# Mutating a minibinder against a UPF0102 protein

The target is the UPF0102 protein DFJ65_1685 from Dermacoccaceae.

Target sequence: MDEEMTRHRRSLGAQGEEIAADYLRSLDWSLLERNWRCNEGELDMIAYDCETGAVVAVEVKTRNTAHFGRPVEHVGQDKIDRVHRLVRRWLYEQGLFAREVRVDLIGIVLVDDAVVDLEHLRDIA

Starting binder sequence: SEILREIRKAAEKLAELAGDPEILEKVEREIKKYPGEDGIKALIKFMIDLVRDIRREFPGVDRAELQRVKDEVLDAAKQNGFSLADLLELLEQ

Here is the predicted structure of the unmutated complex.
């Protein structure tokens, strides 16, 4: 299983993150950081939104079910607040603590390696 | 150096994406302007601007692939000592 790199199959979360990365690139955004970790948590992606000039923490939620119903689950305020604290810590480590930040969510439904749905919720905090 | 190798690799990908081999020659001429390490920041800026120019001049190019090449250049710069502040300044023009 670990050596499926020759077949290039990835976990559901990793597939979702790559799809999200390509989606953001199609918007001409630059990916500044991926899978950043510190002792307080982790961030999926940090991007530069060239349209607004914002530094954006992007959280990716990927599911493998095509349930008929509401396509998006709410992200709790505690998670949003944590992501805000983490991206500010990341900026502090770079000497950029005064810069404006934003938190976005990308929800992906991936069935049999096909993207069934992609939703980009901007500025959820 | 490692950064120049990554820049040349990026140039080859850009030329292929745009279908224009003159892009590779343009990058090679730019590299020759900056012998040694003194001009690496200017060369990174040139590559960022080149990606923007290609996007404008070749509207049929795959934007995600073009941006992926740009991200590879930024990653190479970061691994070669460029701070995030340096990179954001270059992205903001």
């Amino acid at each position: 299983m670990d050596e499926e790199m020759t077949r290039h199959r990835r976990s559901l979360g990793a597939q979702g993150e790559e799809i999200a990365a390509d989606y953001l690139r199609s918007l001409d955004w630059s990916l500044l950081e991926r899978n950043w970790r510190c002792n307080e948590g982790e961030l999926d992606m940090i991007a530069y939104d060239c349209e607004t000039g914002a530094v954006v923490a992007v959280e990716v939620k990927t599911r493998n079910t095509a349930h008929f119903g509401r396509p998006v689950e709410h992200v709790g305020q505690d998670k949003i607040d944590r992501v805000h604290r983490l991206v500010r810590r990341w900026l502090y480590e770079q000497g950029l603590f005064a810069r404006e930040v934003r938190v976005d969510l990308i929800g992906i439904v991936l069935v049999d390696d096909a993207v069934v749905d992609l939703e980009h919720l901007r500025d959820i905090a | 150096s490692e950064i120049l190798r990554e820049i040349r690799k990026a140039a080859e990908k850009l030329a292929e994406l745009a279908g224009d081999p003159e892009i590779l020659e343009k990058v090679e001429r730019e590299i020759k302007k900056y012998p040694g390490e003194d001009g690496i920041k200017a060369l990174i800026k040139f590559m960022i601007d080149l990606v923007r120019d290609i996007r404008r001049e070749f509207p049929g190019v795959d934007r995600a692939e073009l941006q992926r090449v740009k991200d590879e250049v930024l990653d190479a710069a970061k691994q070669n000592g460029f701070s995030l502040a340096d990179l954001l300044e270059l992205l903001e023009q």

All structures and binding effects here are computational predictions, not experimental measurements.

## 1. Leu74→Phe

Leu74, in the binder's fourth helix, only grazes the target's Ser30. The predicted outcome of Leu74→Phe is a less stable complex, so the starting design remains the parent sequence.

The ring merely brushes target Leu32, while the binder's Ala64 and Leu84 lose packing. The added bulk may disturb the fit without making a useful contact.

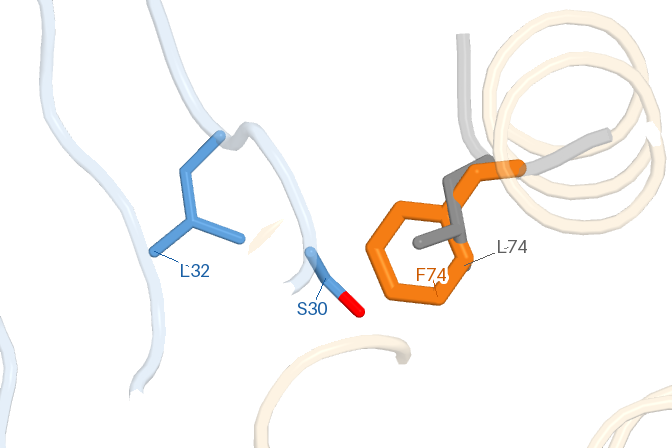
Leu74→Phe near target Ser30 and Leu32, with the old side chain gray, the new one orange and target residues blue. These views use one predicted model apiece and draw its polar contacts as dashes; the text counts only contacts that most of the models share.

## 2. Leu91→Phe

Leu91, in the binder's fifth helix, rests against target Tyr48. Given Leu91→Phe, the variant is expected to fall far short of the parent sequence in binding, and is dropped.

No reliable bound arrangement emerges. Perhaps the space beside that tyrosine cannot hold a rigid ring.

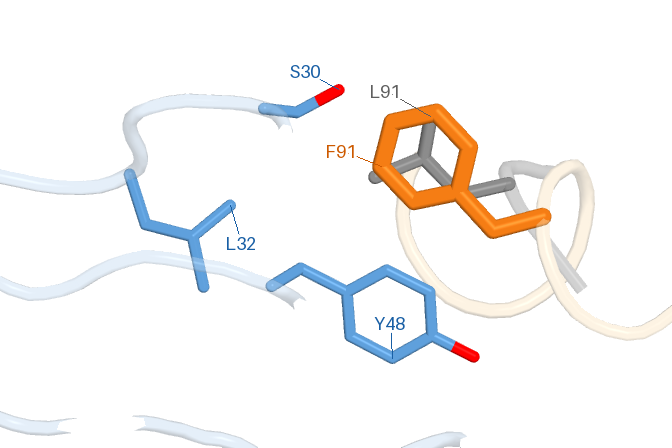
Leu91→Phe with target Ser30, Leu32 and Tyr48.

## 3. Leu88→Val

One turn earlier, binder Leu88 lies against target Tyr48 and Arg99. Leu88→Val is worth a look because it is predicted to impair binding. Leucine stays.

Valine keeps Tyr48 and trades Arg99 for target Leu96, while the binder's Lys78 and Leu84 both let go of target Leu32. The shorter side chain probably fills this site less well.

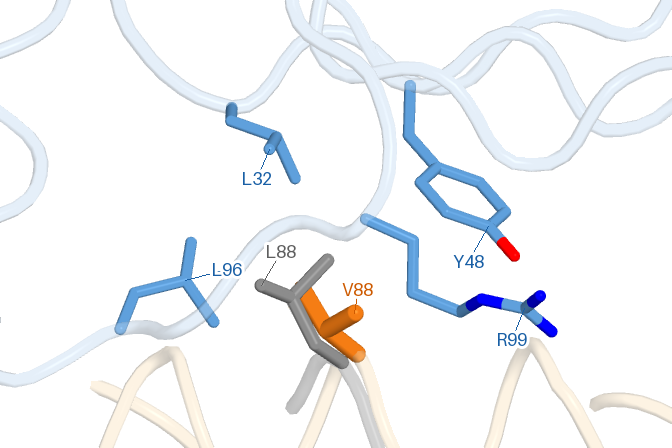
Leu88→Val among target Leu32, Tyr48, Leu96 and Arg99.

## 4. Phe58→Tyr

Phe58 sits in a binder loop and has no lasting contact with the target. After Phe58→Tyr, the binder is predicted to bind about as before, and the parent sequence is retained.

Tyrosine also stays clear of the target, so its hydroxyl presumably has nothing to add to the interface.

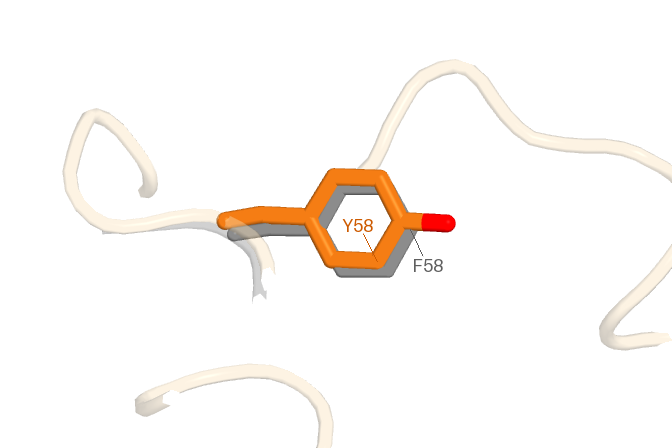
Phe58→Tyr, with no target residue near enough to draw.

## 5. Lys78→Tyr

Lys78, in the binder's fourth helix, hydrogen-bonds to the backbone of target Leu32. When Lys78→Tyr is applied, modelled binding weakens, so lysine is kept.

Tyrosine finds no steady partner, and the binder's Leu88 and Glu92 also lose target Arg99. A flexible lysine can probably bring its amine to the backbone where a stiff ring cannot place its hydroxyl.

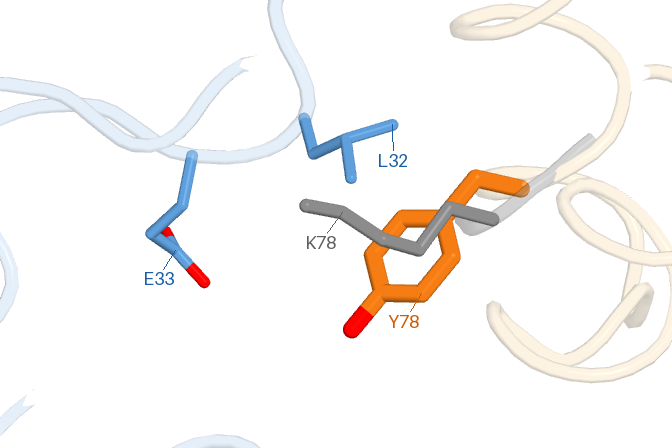
Lys78→Tyr beside target Leu32 and Glu33.

## 6. Leu88→Met

This mutation again replaces the binder leucine that touches target Tyr48 and Arg99. The computed outcome of Leu88→Met is essentially unchanged stability, and the parent sequence stands.

Methionine reaches target Leu32, Tyr48 and Leu96, but the binder's Lys78, Leu84 and Glu92 give up contacts. Gains and losses seem to cancel, suggesting that a pliable hydrophobic chain of roughly leucine's size is acceptable.

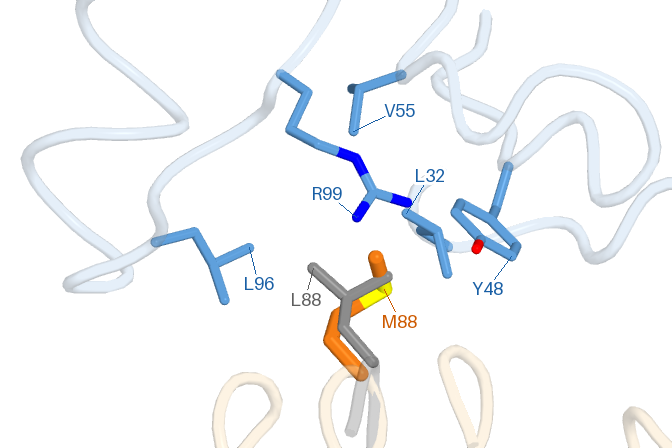
Leu88→Met among target Leu32, Tyr48, Val55, Leu96 and Arg99.

## 7. Arg68→Tyr

Arg68, in the binder's fourth helix, forms a salt bridge with target Asp22 and leans on target Arg25 despite their like charges. Given Arg68→Tyr, the variant is expected to bind less well than the parent sequence, and is set aside.

Tyrosine preserves the Arg25 packing but loses the salt bridge, and fifth-helix contacts with target Leu32 and Arg99 also lapse. Attraction to Asp22 apparently outweighs any repulsion from Arg25.

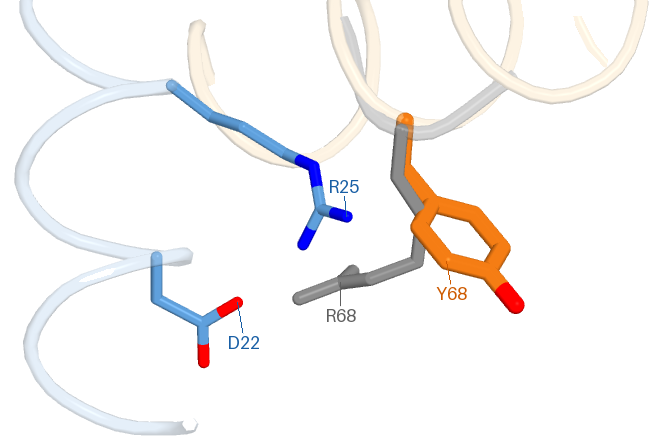
Arg68→Tyr with target Asp22 and Arg25.

## 8. Glu92→Ala

Near the end of the binder's fifth helix, Glu92 lies against target Tyr48 and pairs with the charge of target Arg99. Glu92→Ala merits a look because it weakens predicted binding. Glutamate stays.

Alanine hardly reaches Tyr48 and cannot form a salt bridge, and binder Leu88 loses Arg99 too. Glutamate probably contributes both its length and its charge.

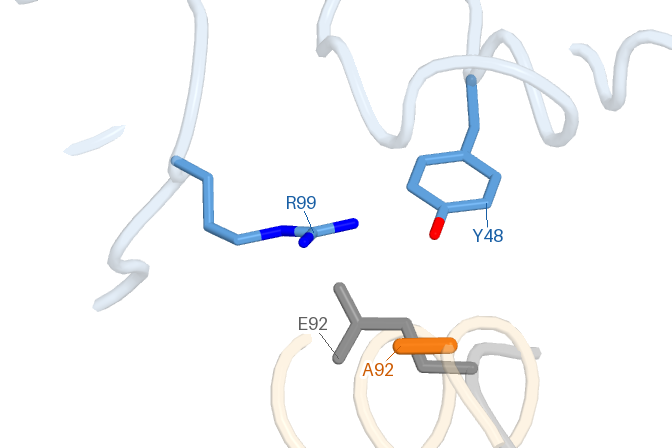
Glu92→Ala with target Tyr48 and Arg99.

## 9. Arg55→Phe, Arg63→His and Gln67→Asn

Binder Arg55, in the third helix, and Arg63, in the fourth, both form salt bridges with target Asp28. Binder Gln67 touches target Arg25, Asp28 and Trp29, and hydrogen-bonds to Ser30 and the Trp29 backbone. After all three mutations, the binder is predicted to bind tighter, and this variant becomes the parent sequence.

Phe55 makes no steady contact. His63 rests on target Ser26 and hydrogen-bonds to Asp28, while Asn67 hydrogen-bonds to Asp28 and the backbone of Arg25. The binder's Lys70 and Leu91 also pick up target Ser30. Shorter polar side chains may let the helix settle more snugly, but no single mutation can be credited.

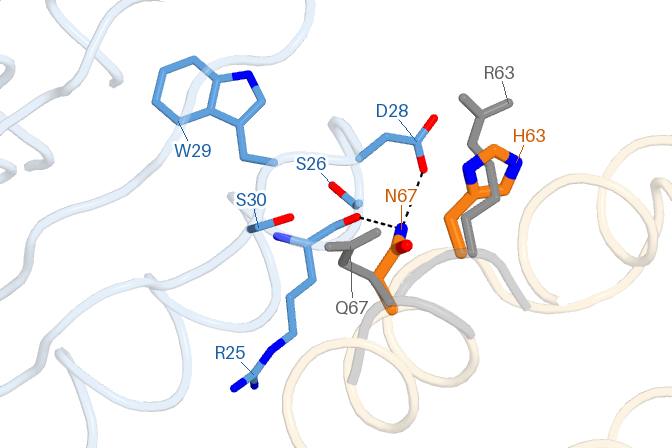
Gln67→Asn and Arg63→His with target Arg25, Ser26, Asp28, Trp29 and Ser30.

## 10. Asn67→Asp, Arg68→Leu and Asp71→Gly

All three binder residues engage target Arg25. Asn67 also bonds to target Asp28, Arg68 pairs with Asp22, and Asp71 adds a hydrogen bond to the Leu31 backbone to its salt bridge with Arg25. When these mutations are applied, binding is expected to weaken sharply, and none is carried forward.

The complex cannot be modelled with confidence. Lost salt bridges, a new negative charge near Asp28 and a helix-loosening glycine could each contribute.

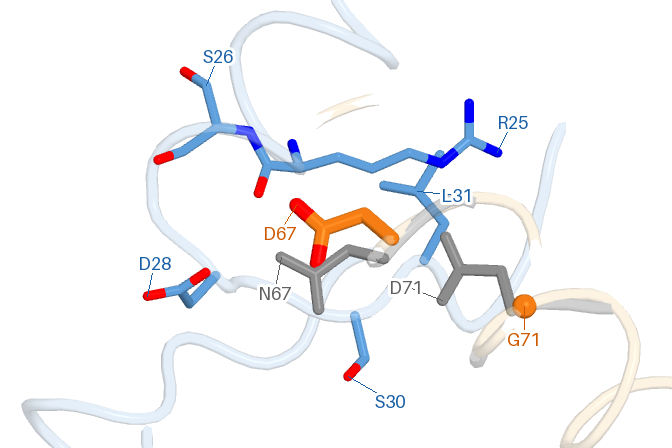
Asn67→Asp and Asp71→Gly, overlaid on the parent's pose, with target Arg25, Ser26, Asp28, Ser30 and Leu31.

## 11. Leu88→Ala

In the current parent sequence, Leu88 nestles among target Leu32, Tyr48, Leu96 and Arg99. The predicted outcome of Leu88→Ala is a greatly destabilized complex, so leucine remains.

There is no dependable binding geometry to inspect. A lone methyl group probably leaves this largely hydrophobic site unfilled, extending the trend seen with valine.

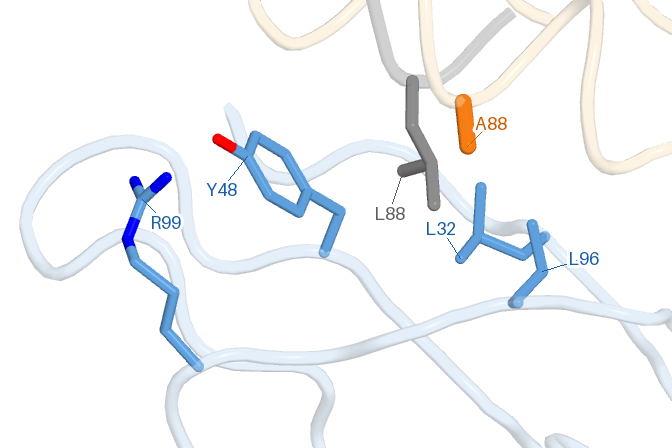
Leu88→Ala among target Leu32, Tyr48, Leu96 and Arg99.

## 12. Asn67→Asp

Here only binder Asn67 changes, the residue that hydrogen-bonds to target Asp28 and the Arg25 backbone. Given Asn67→Asp, the variant is expected to fall well below the parent sequence in binding, and is discarded.

Its placement on the target is again uncertain. Aspartate has nearly the same shape, but it lacks the amide's hydrogen-bond donor and probably repels Asp28. This mutation alone could account for variant 10, which therefore says little about its other two.

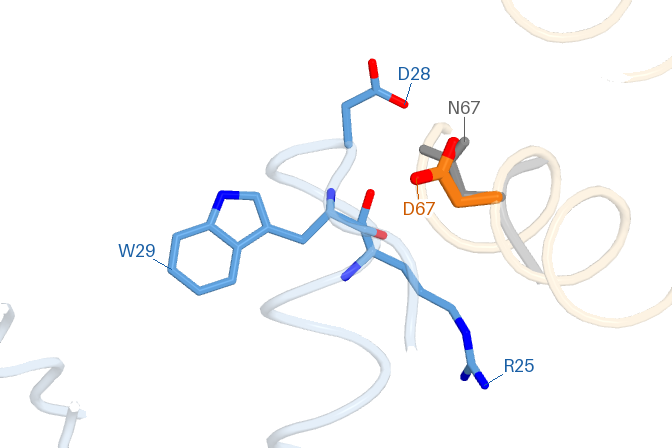
Asn67→Asp with target Arg25, Asp28 and Trp29.

## 13. Leu84→Phe

Leu84, early in the binder's fifth helix, touches target Leu32, Trp90, Gln94 and Leu96. Leu84→Phe deserves a look because it is predicted to improve binding. It enters the parent sequence.

The ring keeps Leu32, Trp90 and Gln94 and exchanges Leu96 for target Glu33, although binder His63 slips off Ser26. This patch seems roomy enough to reward a broader hydrophobic surface.

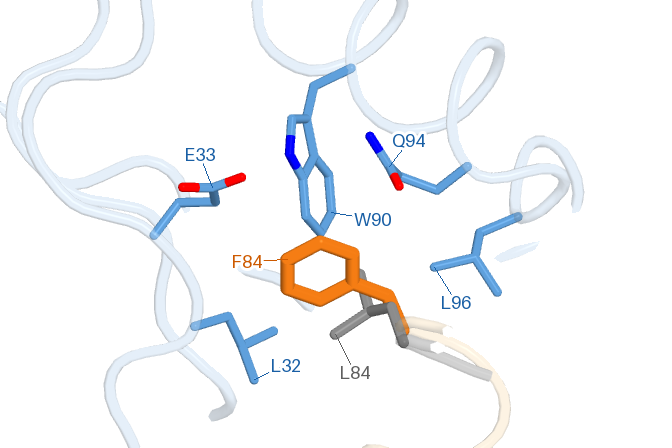
Leu84→Phe among target Leu32, Glu33, Trp90, Gln94 and Leu96.

## 14. Leu91→Phe in the updated parent

Binder Leu91 now contacts target Ser30 as well as Tyr48. After Leu91→Phe, the binder is predicted to bind much more loosely, and the parent sequence is unchanged.

As in variant 2, no trustworthy complex results. Seeing this in two backgrounds suggests that the site itself has little room for a ring.

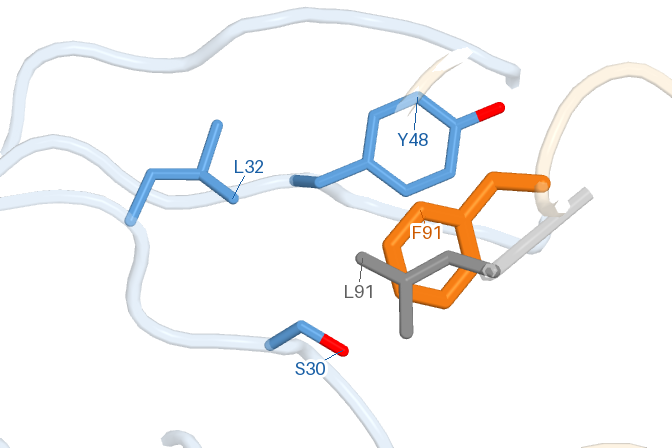
Leu91→Phe with target Ser30, Leu32 and Tyr48.

## 15. Ala64→Val

Ala64, near the start of the binder's fourth helix, rests on target Ser26. When Ala64→Val is applied, modelled binding strengthens, and valine joins the parent sequence.

Valine spans target Asp22 and Ser26, and binder Phe55 now settles against Asp28. The extra methyl groups probably fill a shallow gap along the target's helix.

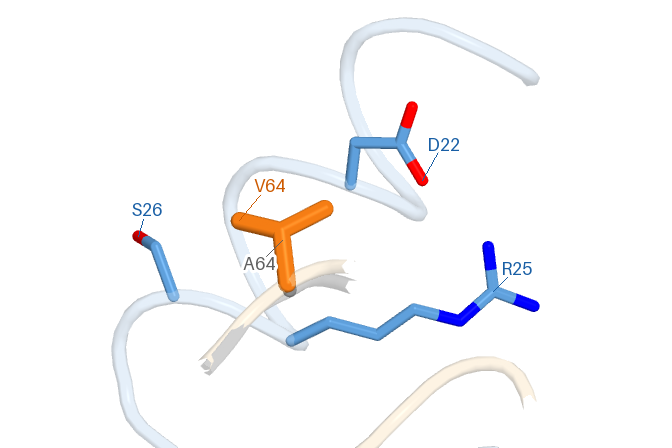
Ala64→Val with target Asp22, Arg25 and Ser26.

## 16. Leu88→Phe

Binder Leu88 still sits among target Leu32, Tyr48, Leu96 and Arg99. The computed outcome of Leu88→Phe is a much less stable complex, so the mutation is not kept.

The ring touches Tyr48, Leu96 and target Val55 but loses Leu32 and Arg99, and binder Lys78 loses a salt bridge to target Glu33. Since smaller residues also fare poorly and methionine is tolerated, the site appears to need a medium-sized aliphatic chain.

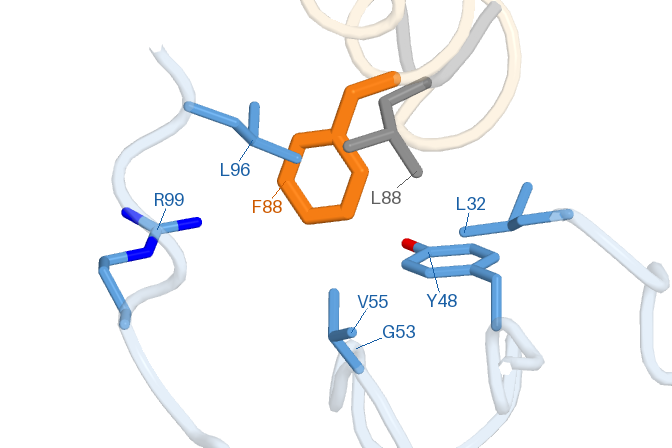
Leu88→Phe among target Leu32, Tyr48, Gly53, Val55, Leu96 and Arg99.

## 17. Ala85→Leu

Ala85, in the binder's fifth helix, makes only glancing contact with target Leu96. Given Ala85→Leu, the variant is expected to roughly equal the parent sequence in binding, and alanine is retained.

Leucine does lie against Leu96, and the contacts do not explain why this brings no benefit.

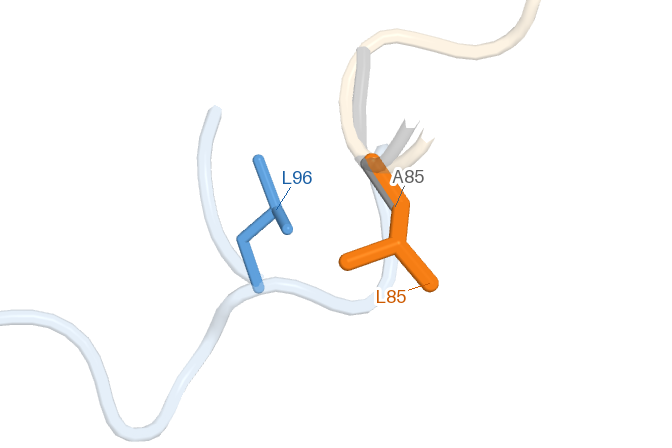
Ala85→Leu beside target Leu96.

## The resulting binder and what the target favors

The best design is variant 15, carrying Arg55→Phe, Arg63→His, Ala64→Val, Gln67→Asn and Leu84→Phe. It is predicted to bind far better than the starting design, with a confidently modelled interface.

Final binder sequence: SEILREIRKAAEKLAELAGDPEILEKVEREIKKYPGEDGIKALIKFMIDLVRDIFREFPGVDHVELNRVKDEVLDAAKQNGFSFADLLELLEQ

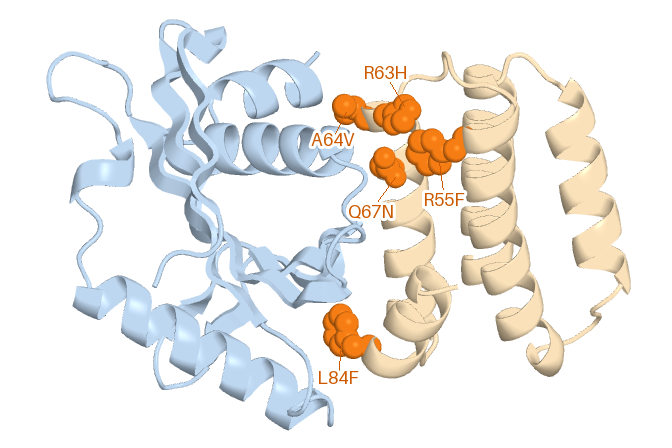
The final complex, with the target pale blue, the binder pale orange and side chains that differ from the start as orange spheres.

Along the binder's fourth helix, the predictions favor well-matched polar groups. Asn67 supplies a neutral amide for target Asp28 and the Arg25 backbone, with His63 also bonding to Asp28. Arg68 pairs with target Asp22, and Lys78 reaches Glu33 and the Leu32 backbone. Binder Lys70 and Asp71 engage target Ser30 and Arg25 respectively, though neither is tested alone. At position 64, valine is preferred to alanine.

Along the fifth helix, they favor hydrophobic side chains sized to each site: phenylalanine at 84 against target Leu32 and Trp90, leucine or methionine at 88, and leucine at 91 beside target Tyr48. Glutamate at 92 completes this patch by pairing with target Arg99.

The changes to avoid, by these predictions, are a negative charge at 67, a short side chain at 88, phenylalanine at 74, 88 or 91, and removal of the charged residues at 68, 78 and 92.